# Side-chain replacements in a minibinder against a STAS/SEC14 domain

A tryptophan on a short helix was the most distinctive residue of the site on this STAS/SEC14 domain-containing protein from Microbacteriaceae. The starting minibinder laid its first helix against that ring, its second along another target helix, and its third in a hydrophobic groove. All structures and binding outcomes described here were computed, and none was measured.

Target sequence: MLTGEQIPGTHIFEVEYAGGIDAAEFDALRDRLAAFLDSNDPADVLAVYGDLDLSKIEPKALWDDLKSIGLAQKVRRAALLTDSGVLSTMAKAGSIFLKTDVRVFASSGRAEALAWLNS

Starting binder: SEEVEKIKKFLENAVKKAEEQGAPEEVREAAKKMVKAFYDFVDENGEDELDDEDIKAVAAFLMFFRLFA

Here is the predicted structure of the unmutated complex.
Amino acid sequence: MLTGEQIPGTHIFEVEYAGGIDAAEFDALRDRLAAFLDSNDPADVLAVYGDLDLSKIEPKALWDDLKSIGLAQKVRRAALLTDSGVLSTMAKAGSIFLKTDVRVFASSGRAEALAWLNS
Amino acid sequence: SEEVEKIKKFLENAVKKAEEQGAPEEVREAAKKMVKAFYDFVDENGEDELDDEDIKAVAAFLMFFRLFA
């Protein structure tokens, strides 16, 4: 299940990853995110990493071409909710090169992440 | 493990695709650094320090990163 929508009354798009994900779900989310980015300035993202089932994720959803180059440049801040140390390390290493201000919060830290995104 | 090898292949392919598709330099550099950070983590800690939550989080992040790259 891949879900994404703007949190009502905010400039925050919440994305949640859980279970299995197919290419159609991925494409639908991409379209919704692009529309959100076109309509919101500033635009912020909250990414929630749930319990994915890798056996139910289509390889195309993981391997497809980078057709939406430049969407990251439209995001002011991104908060990642995860308890993964390796993901935290990867995100911090990559974020140095991006305009987006990326921060990692514990999975229980939704309130803290939202406070930061609204600051 | 088989899941870790799948992630390594996905990371390497993501960097390759970013280069082939002419992604902006900052996106290409971010991808390379994220891949390096993953391999450094594995080298320093061993694959057994990657639990199912780590593997799933990395896979989800790669899908999310593709939306923005």

Each candidate was compared with its parent, the best design up to that point. Replaced residues belong to the binder, and the residues they touched belong to the target.

## M63→I and L67→V

In the third helix, M63 lay against target Y17, I21, L52, I57 and L62, while L67 touched F26, L29, R30 and L33. After M63→I and L67→V, the binder was predicted to show a large loss in affinity. No reliable pose emerged. Both new residues are β-branched, which may have weakened the helix and shortened its reach into the groove.

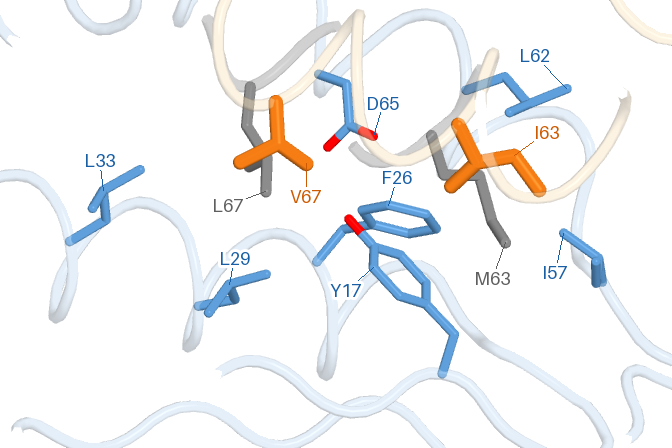
M63→I and L67→V near target Y17, F26 and L62, with old side chains gray, new ones orange and target residues blue. Here and below, any dashes link polar atoms that lie close in one sampled model; the text counts only contacts that most of the models share.

## L50→Q and F64→M

Loop residue L50 touched target V86, and F64 sat among V15, Y17, V45 and A47. When L50→Q and F64→M were introduced, predicted affinity fell sharply. The binder could not be placed confidently, perhaps because one hydrophobic contact became polar and another lost its ring.

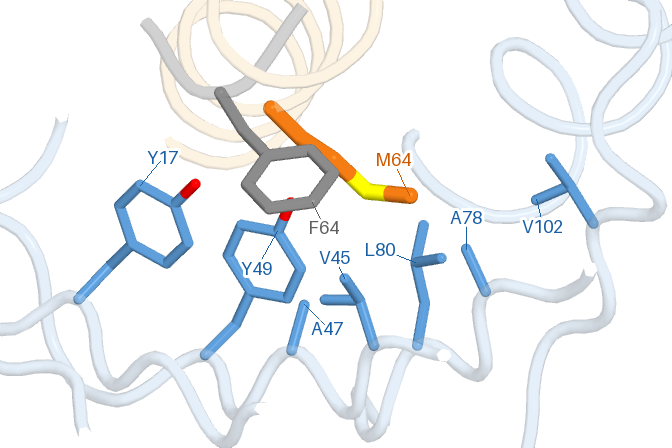
F64→M among target Y17, V45, A47 and Y49.

## K6→V and D54→T

K6 grazed target L54, while D54, early in the third helix, hydrogen-bonded to S84 and touched V86. When K6→V and D54→T were modeled, the complex was strongly destabilized. Its geometry was uncertain, but threonine may have been a poor substitute for the carboxylate facing S84.

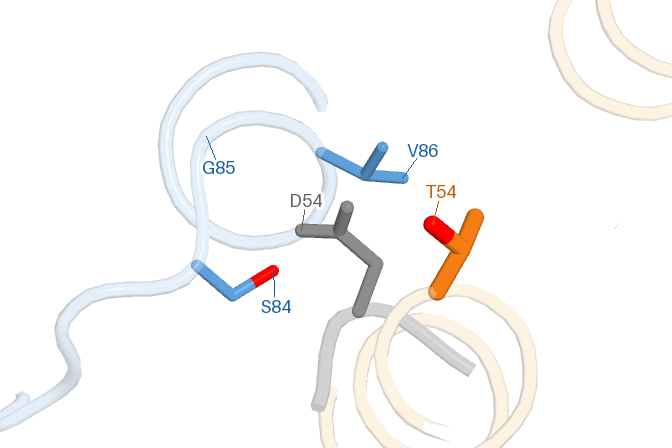
D54→T beside target S84, G85 and V86.

## A57→H and R66→I

A57 rested on target L87. R66 touched F26, D64 and L66 and hydrogen-bonded to the backbone of A61 and D64. After A57→H and R66→I, the binder was expected to lose much of its affinity. No dependable pose was found. Histidine may have crowded L87, and isoleucine cannot supply arginine's side-chain hydrogen bonds.

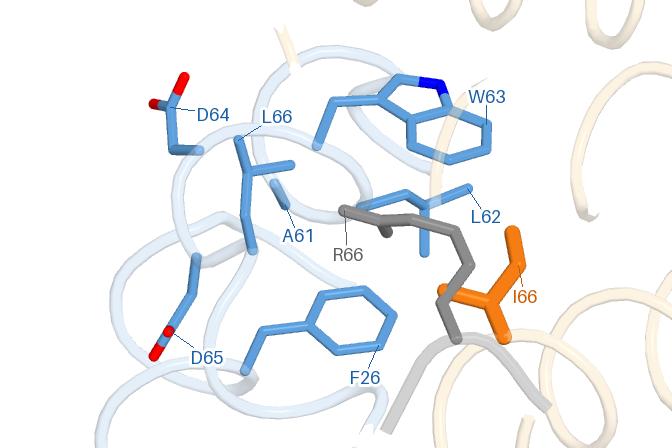
R66→I near target F26, A61 and D64.

## K9→M and R66→Y

K9 only brushed target W63, whereas R66 held the backbone bonds just described. With K9→M and R66→Y in the binder, predicted affinity dropped steeply. The placement was again unresolved. Tyrosine, like isoleucine, lacks the charged group that lets arginine engage several carbonyls, a plausible common cause.

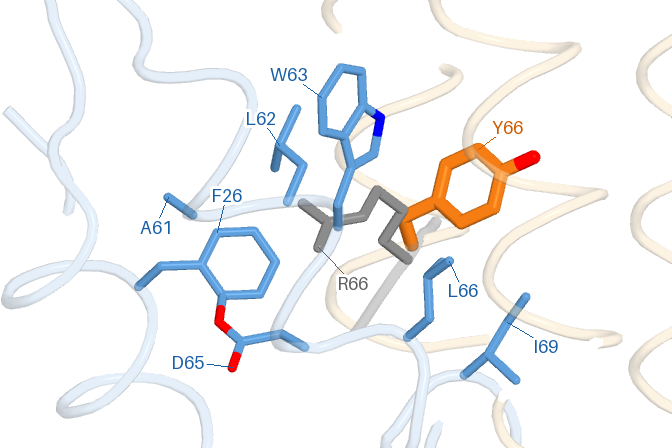
R66→Y near target F26, A61 and W63.

## A37→K and F64→I

A37, in the second helix, lay against target T89 and M90, and F64 occupied the pocket beside Y17. Modeling A37→K and F64→I left the complex greatly destabilized, without a trustworthy pose. Lysine may have been too long and polar for its position, or isoleucine may have filled the pocket poorly.

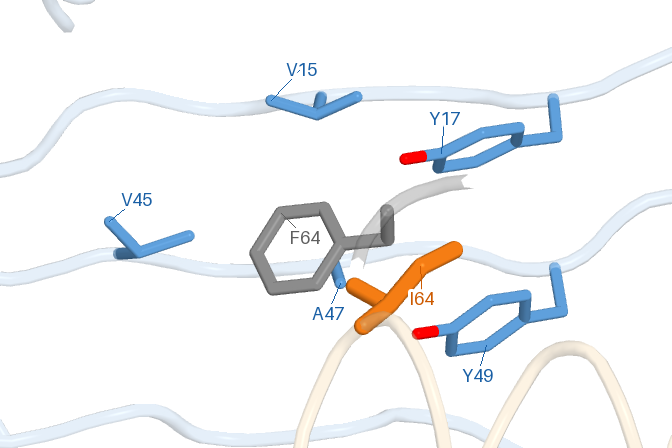
F64→I, laid onto the parent's pose, near target V15, Y17 and V45.

## K6→M and F10→L

In the first helix, K6 had little contact with target L54, and F10 touched L62 and W63. After K6→M and F10→L, the binder was predicted to gain affinity, and this candidate became the parent. M6 settled onto L54, while L10 kept both of the phenylalanine's partners. Elsewhere, binder A69 gained a backbone hydrogen bond to target S68, and F64 lost one to Y17. A nonpolar partner for L54 probably helped, although neither replacement was tested alone.

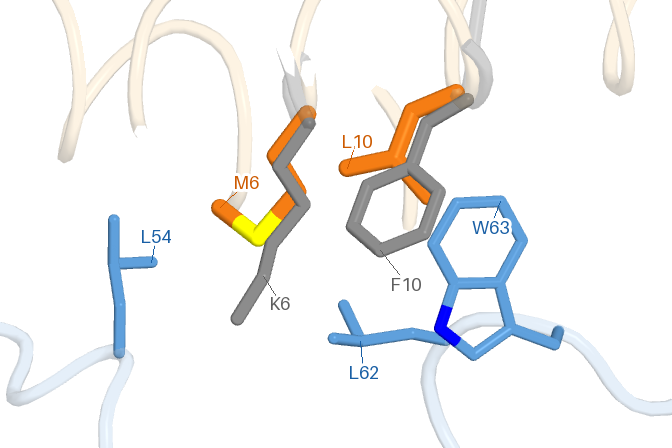
K6→M and F10→L beside target L54, L62 and W63.

## A57→W and F64→T

A57 had rested on target L87, and F64 now touched Y17 and V45. When A57→W and F64→T were introduced, computed affinity fell markedly, and no credible pose remained. Tryptophan probably overfilled an alanine-sized space, while threonine offered little to a hydrophobic pocket.

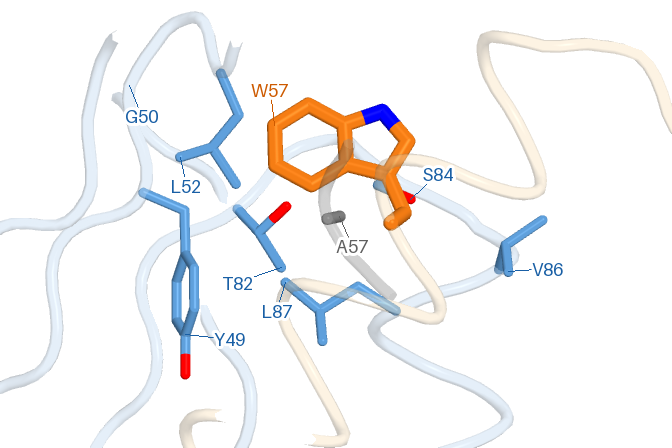
A57→W near target Y49, L52 and L87.

## N13→R and L67→H

N13 scarcely reached target W63. L67 touched F26, R30 and L71 and formed backbone hydrogen bonds with I69, G70 and L71. When N13→R and L67→H were modeled, the complex was stabilized, and both were carried forward. R13 lay against W63, hydrogen-bonded to its backbone and formed a salt bridge with D65. H67 touched F26, R30 and I69 without the earlier backbone bonds. Arginine seemed well suited to a ring with an acid nearby, though its contribution was not isolated.

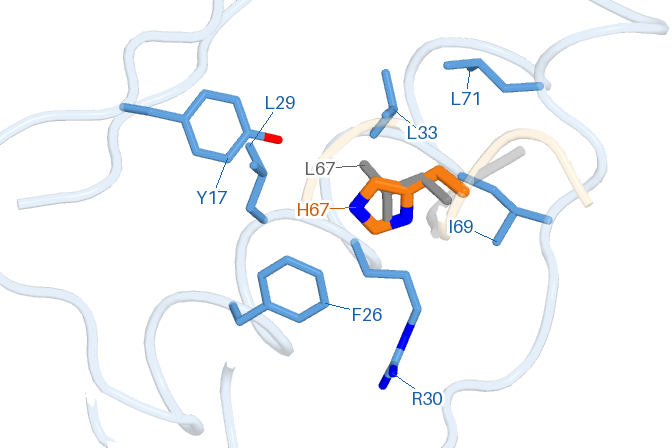
L67→H among target F26, R30 and I69.

## K9→M and K56→A

K9 now lay on target W63, while K56 touched L52 and formed a salt bridge with D51. After K9→M and K56→A, the binder showed a predicted gain in affinity and became the new parent. M9 stayed on W63 and A56 on L52, but the salt bridge was gone. Binder L62 also reached target M90, and F64 shifted from V45 toward L29. Nonpolar contact may have outweighed the ion pair. The result also suggested that R66→Y had caused the earlier loss involving K9→M.

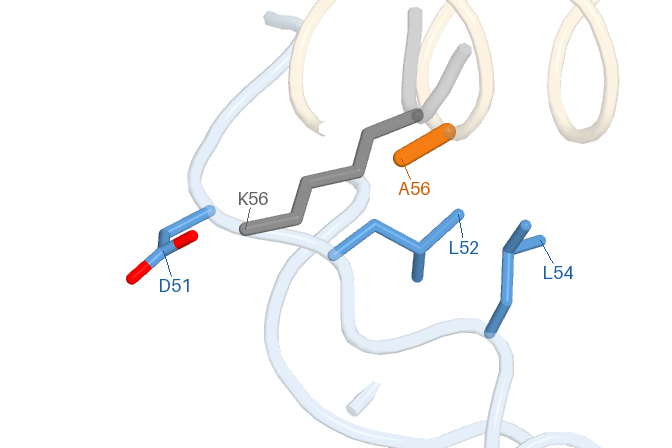
K56→A beside target D51, L52 and L54.

## E26→Y and A30→S

In the second helix, E26 skimmed target Q73, F97, L98 and K99, and A30 sat against G94 and L98. With E26→Y and A30→S in place, predicted affinity fell substantially. Y26 hydrogen-bonded to Q73 and lay on F97, L98 and K99, while S30 bonded to the G94 backbone. However, binder Q21 lost its hydrogen bond to the target L66 backbone, and L62 left M90. The local additions may have disturbed the wider fit.

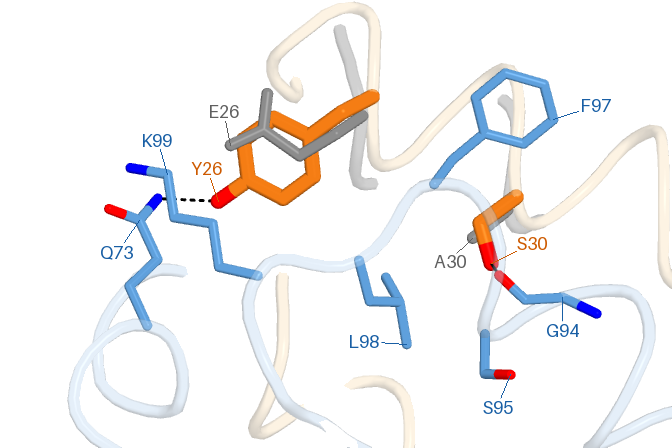
E26→Y and A30→S near target Q73, G94 and F97.

## A56→K and A69→N

A56 touched target L52, and the terminal A69 lay loosely beside S68, G70, L71 and A72. When A56→K and A69→N were modeled, the complex was severely destabilized. K56 restored the salt bridge with D51, and N69 made a backbone hydrogen bond to S68. Binder Q21 again lost its bond, and F61 left target A91, so the new polar contacts apparently did not compensate.

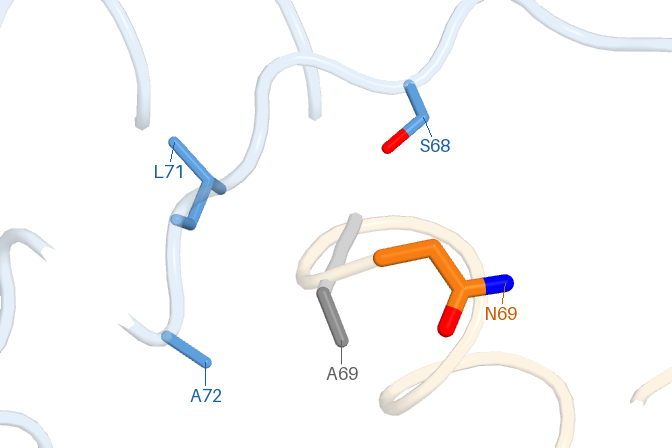
A69→N beside target S68, L71 and A72.

## E26→N and E29→K

E26 made only glancing contacts around target F97, and E29 lay on that ring. After E26→N and E29→K, a large loss in affinity was predicted. N26 hydrogen-bonded to the F97 backbone and K29 kept the ring contact, but binder P24 left target Q73 and F64 left L29. Removing two acids and adding a base near target K99 may have been electrostatically unfavorable.

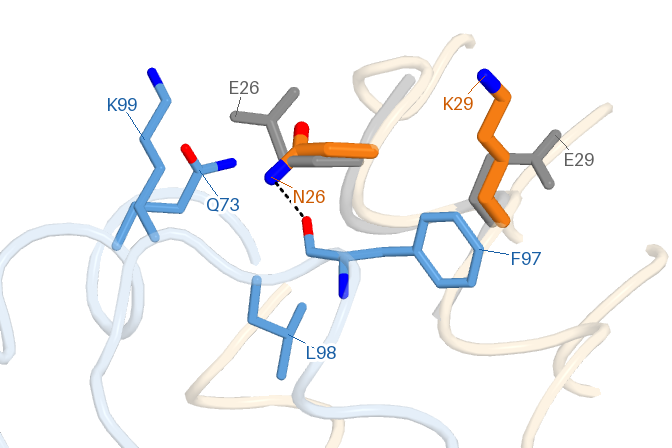
E26→N and E29→K near target F97, L98 and K99.

## L50→V and A69→N

L50 rested on target V86, and A69 hovered near S68. When L50→V and A69→N were put into the binder, predicted affinity dropped sharply. The shorter V50 hardly reached V86, and N69 lay against S68. Binder M6 also left target L54, and Q21 lost its bond to L66. Weaker hydrophobic contact was a plausible cause, but A69→N had now appeared in two losses.

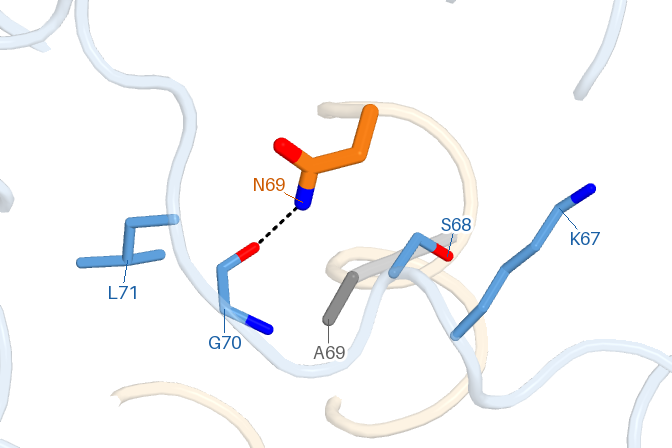
A69→N near target K67, S68 and L71, with the parent laid onto the new pose.

## A30→S and A56→K

A30 faced target G94 and L98, and A56 faced L52. Modeling A30→S and A56→K strongly destabilized the complex. S30 bonded to the G94 backbone, and K56 paired with D51 and bonded to the L52 backbone. Binder Q21, P24 and F41 lost contacts with target L66, Q73 and G85, respectively. Alanine may have seated the helices better, although the contacts did not fully explain so large a loss.

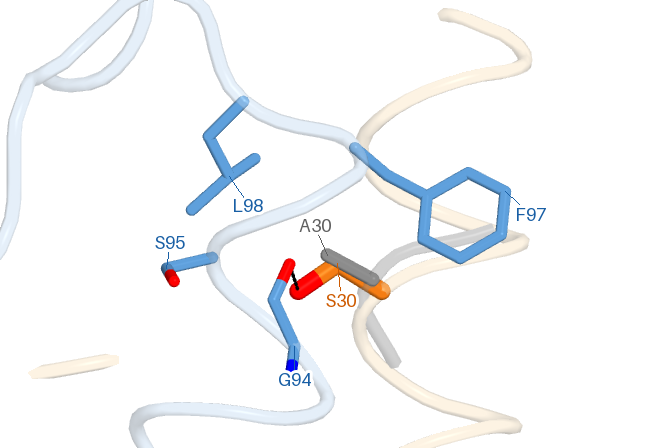
A30→S beside target G94, F97 and L98.

## E53→M and D54→R

E53 had no stable partner, while D54 hydrogen-bonded to target S84 and touched V86. After E53→M and D54→R, the binder was predicted to suffer a large loss in affinity and had no well-defined pose. As with D54→T, removal of the carboxylate facing S84 was a likely contributor.

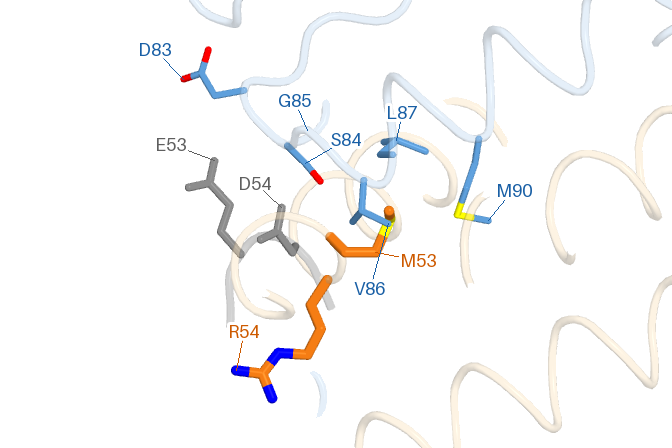
E53→M and D54→R, laid onto the parent's pose, near target D83, S84 and V86.

## The resulting design and the demands of the site

The best design carried K6→M, K9→M, F10→L, N13→R, K56→A and L67→H. Its interface was modeled with confidence, and its predicted binding was far better than that of the starting binder.

Final binder: SEEVEMIKMLLERAVKKAEEQGAPEEVREAAKKMVKAFYDFVDENGEDELDDEDIAAVAAFLMFFRHFA

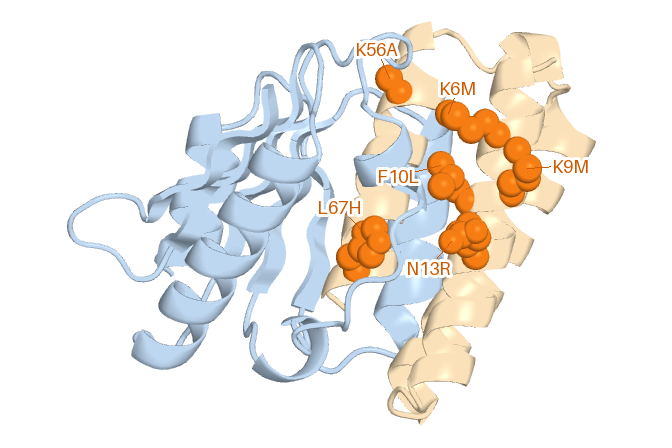
The final complex, with the target pale blue, the binder pale orange and side chains that differ from the start as orange spheres.

The predictions favored a hydrophobic third helix, with binder F61, M63, F64 and F68 filling the groove lined by target Y17, F26, L33, Y49 and L71. Binder M34, F38, F41 and L50 covered target V86 and M90. In the first helix, nonpolar residues at positions 6, 9 and 10 suited target L54 and W63, with arginine at 13 against the ring. The favored polar anchors were binder D54, facing target S84, and R66, facing the backbone around W63. Histidine was accommodated at binder position 67.

Because replacements came in pairs, the cautions remained inferences. The predictions favored keeping alanine at binder positions 30, 37, 56, 57 and 69, and acids at 26 and 29. They argued against losing the F64 ring or either polar anchor, against β-branched residues at 63 and 67, and against gaining peripheral hydrogen bonds or salt bridges at the expense of the wider fit.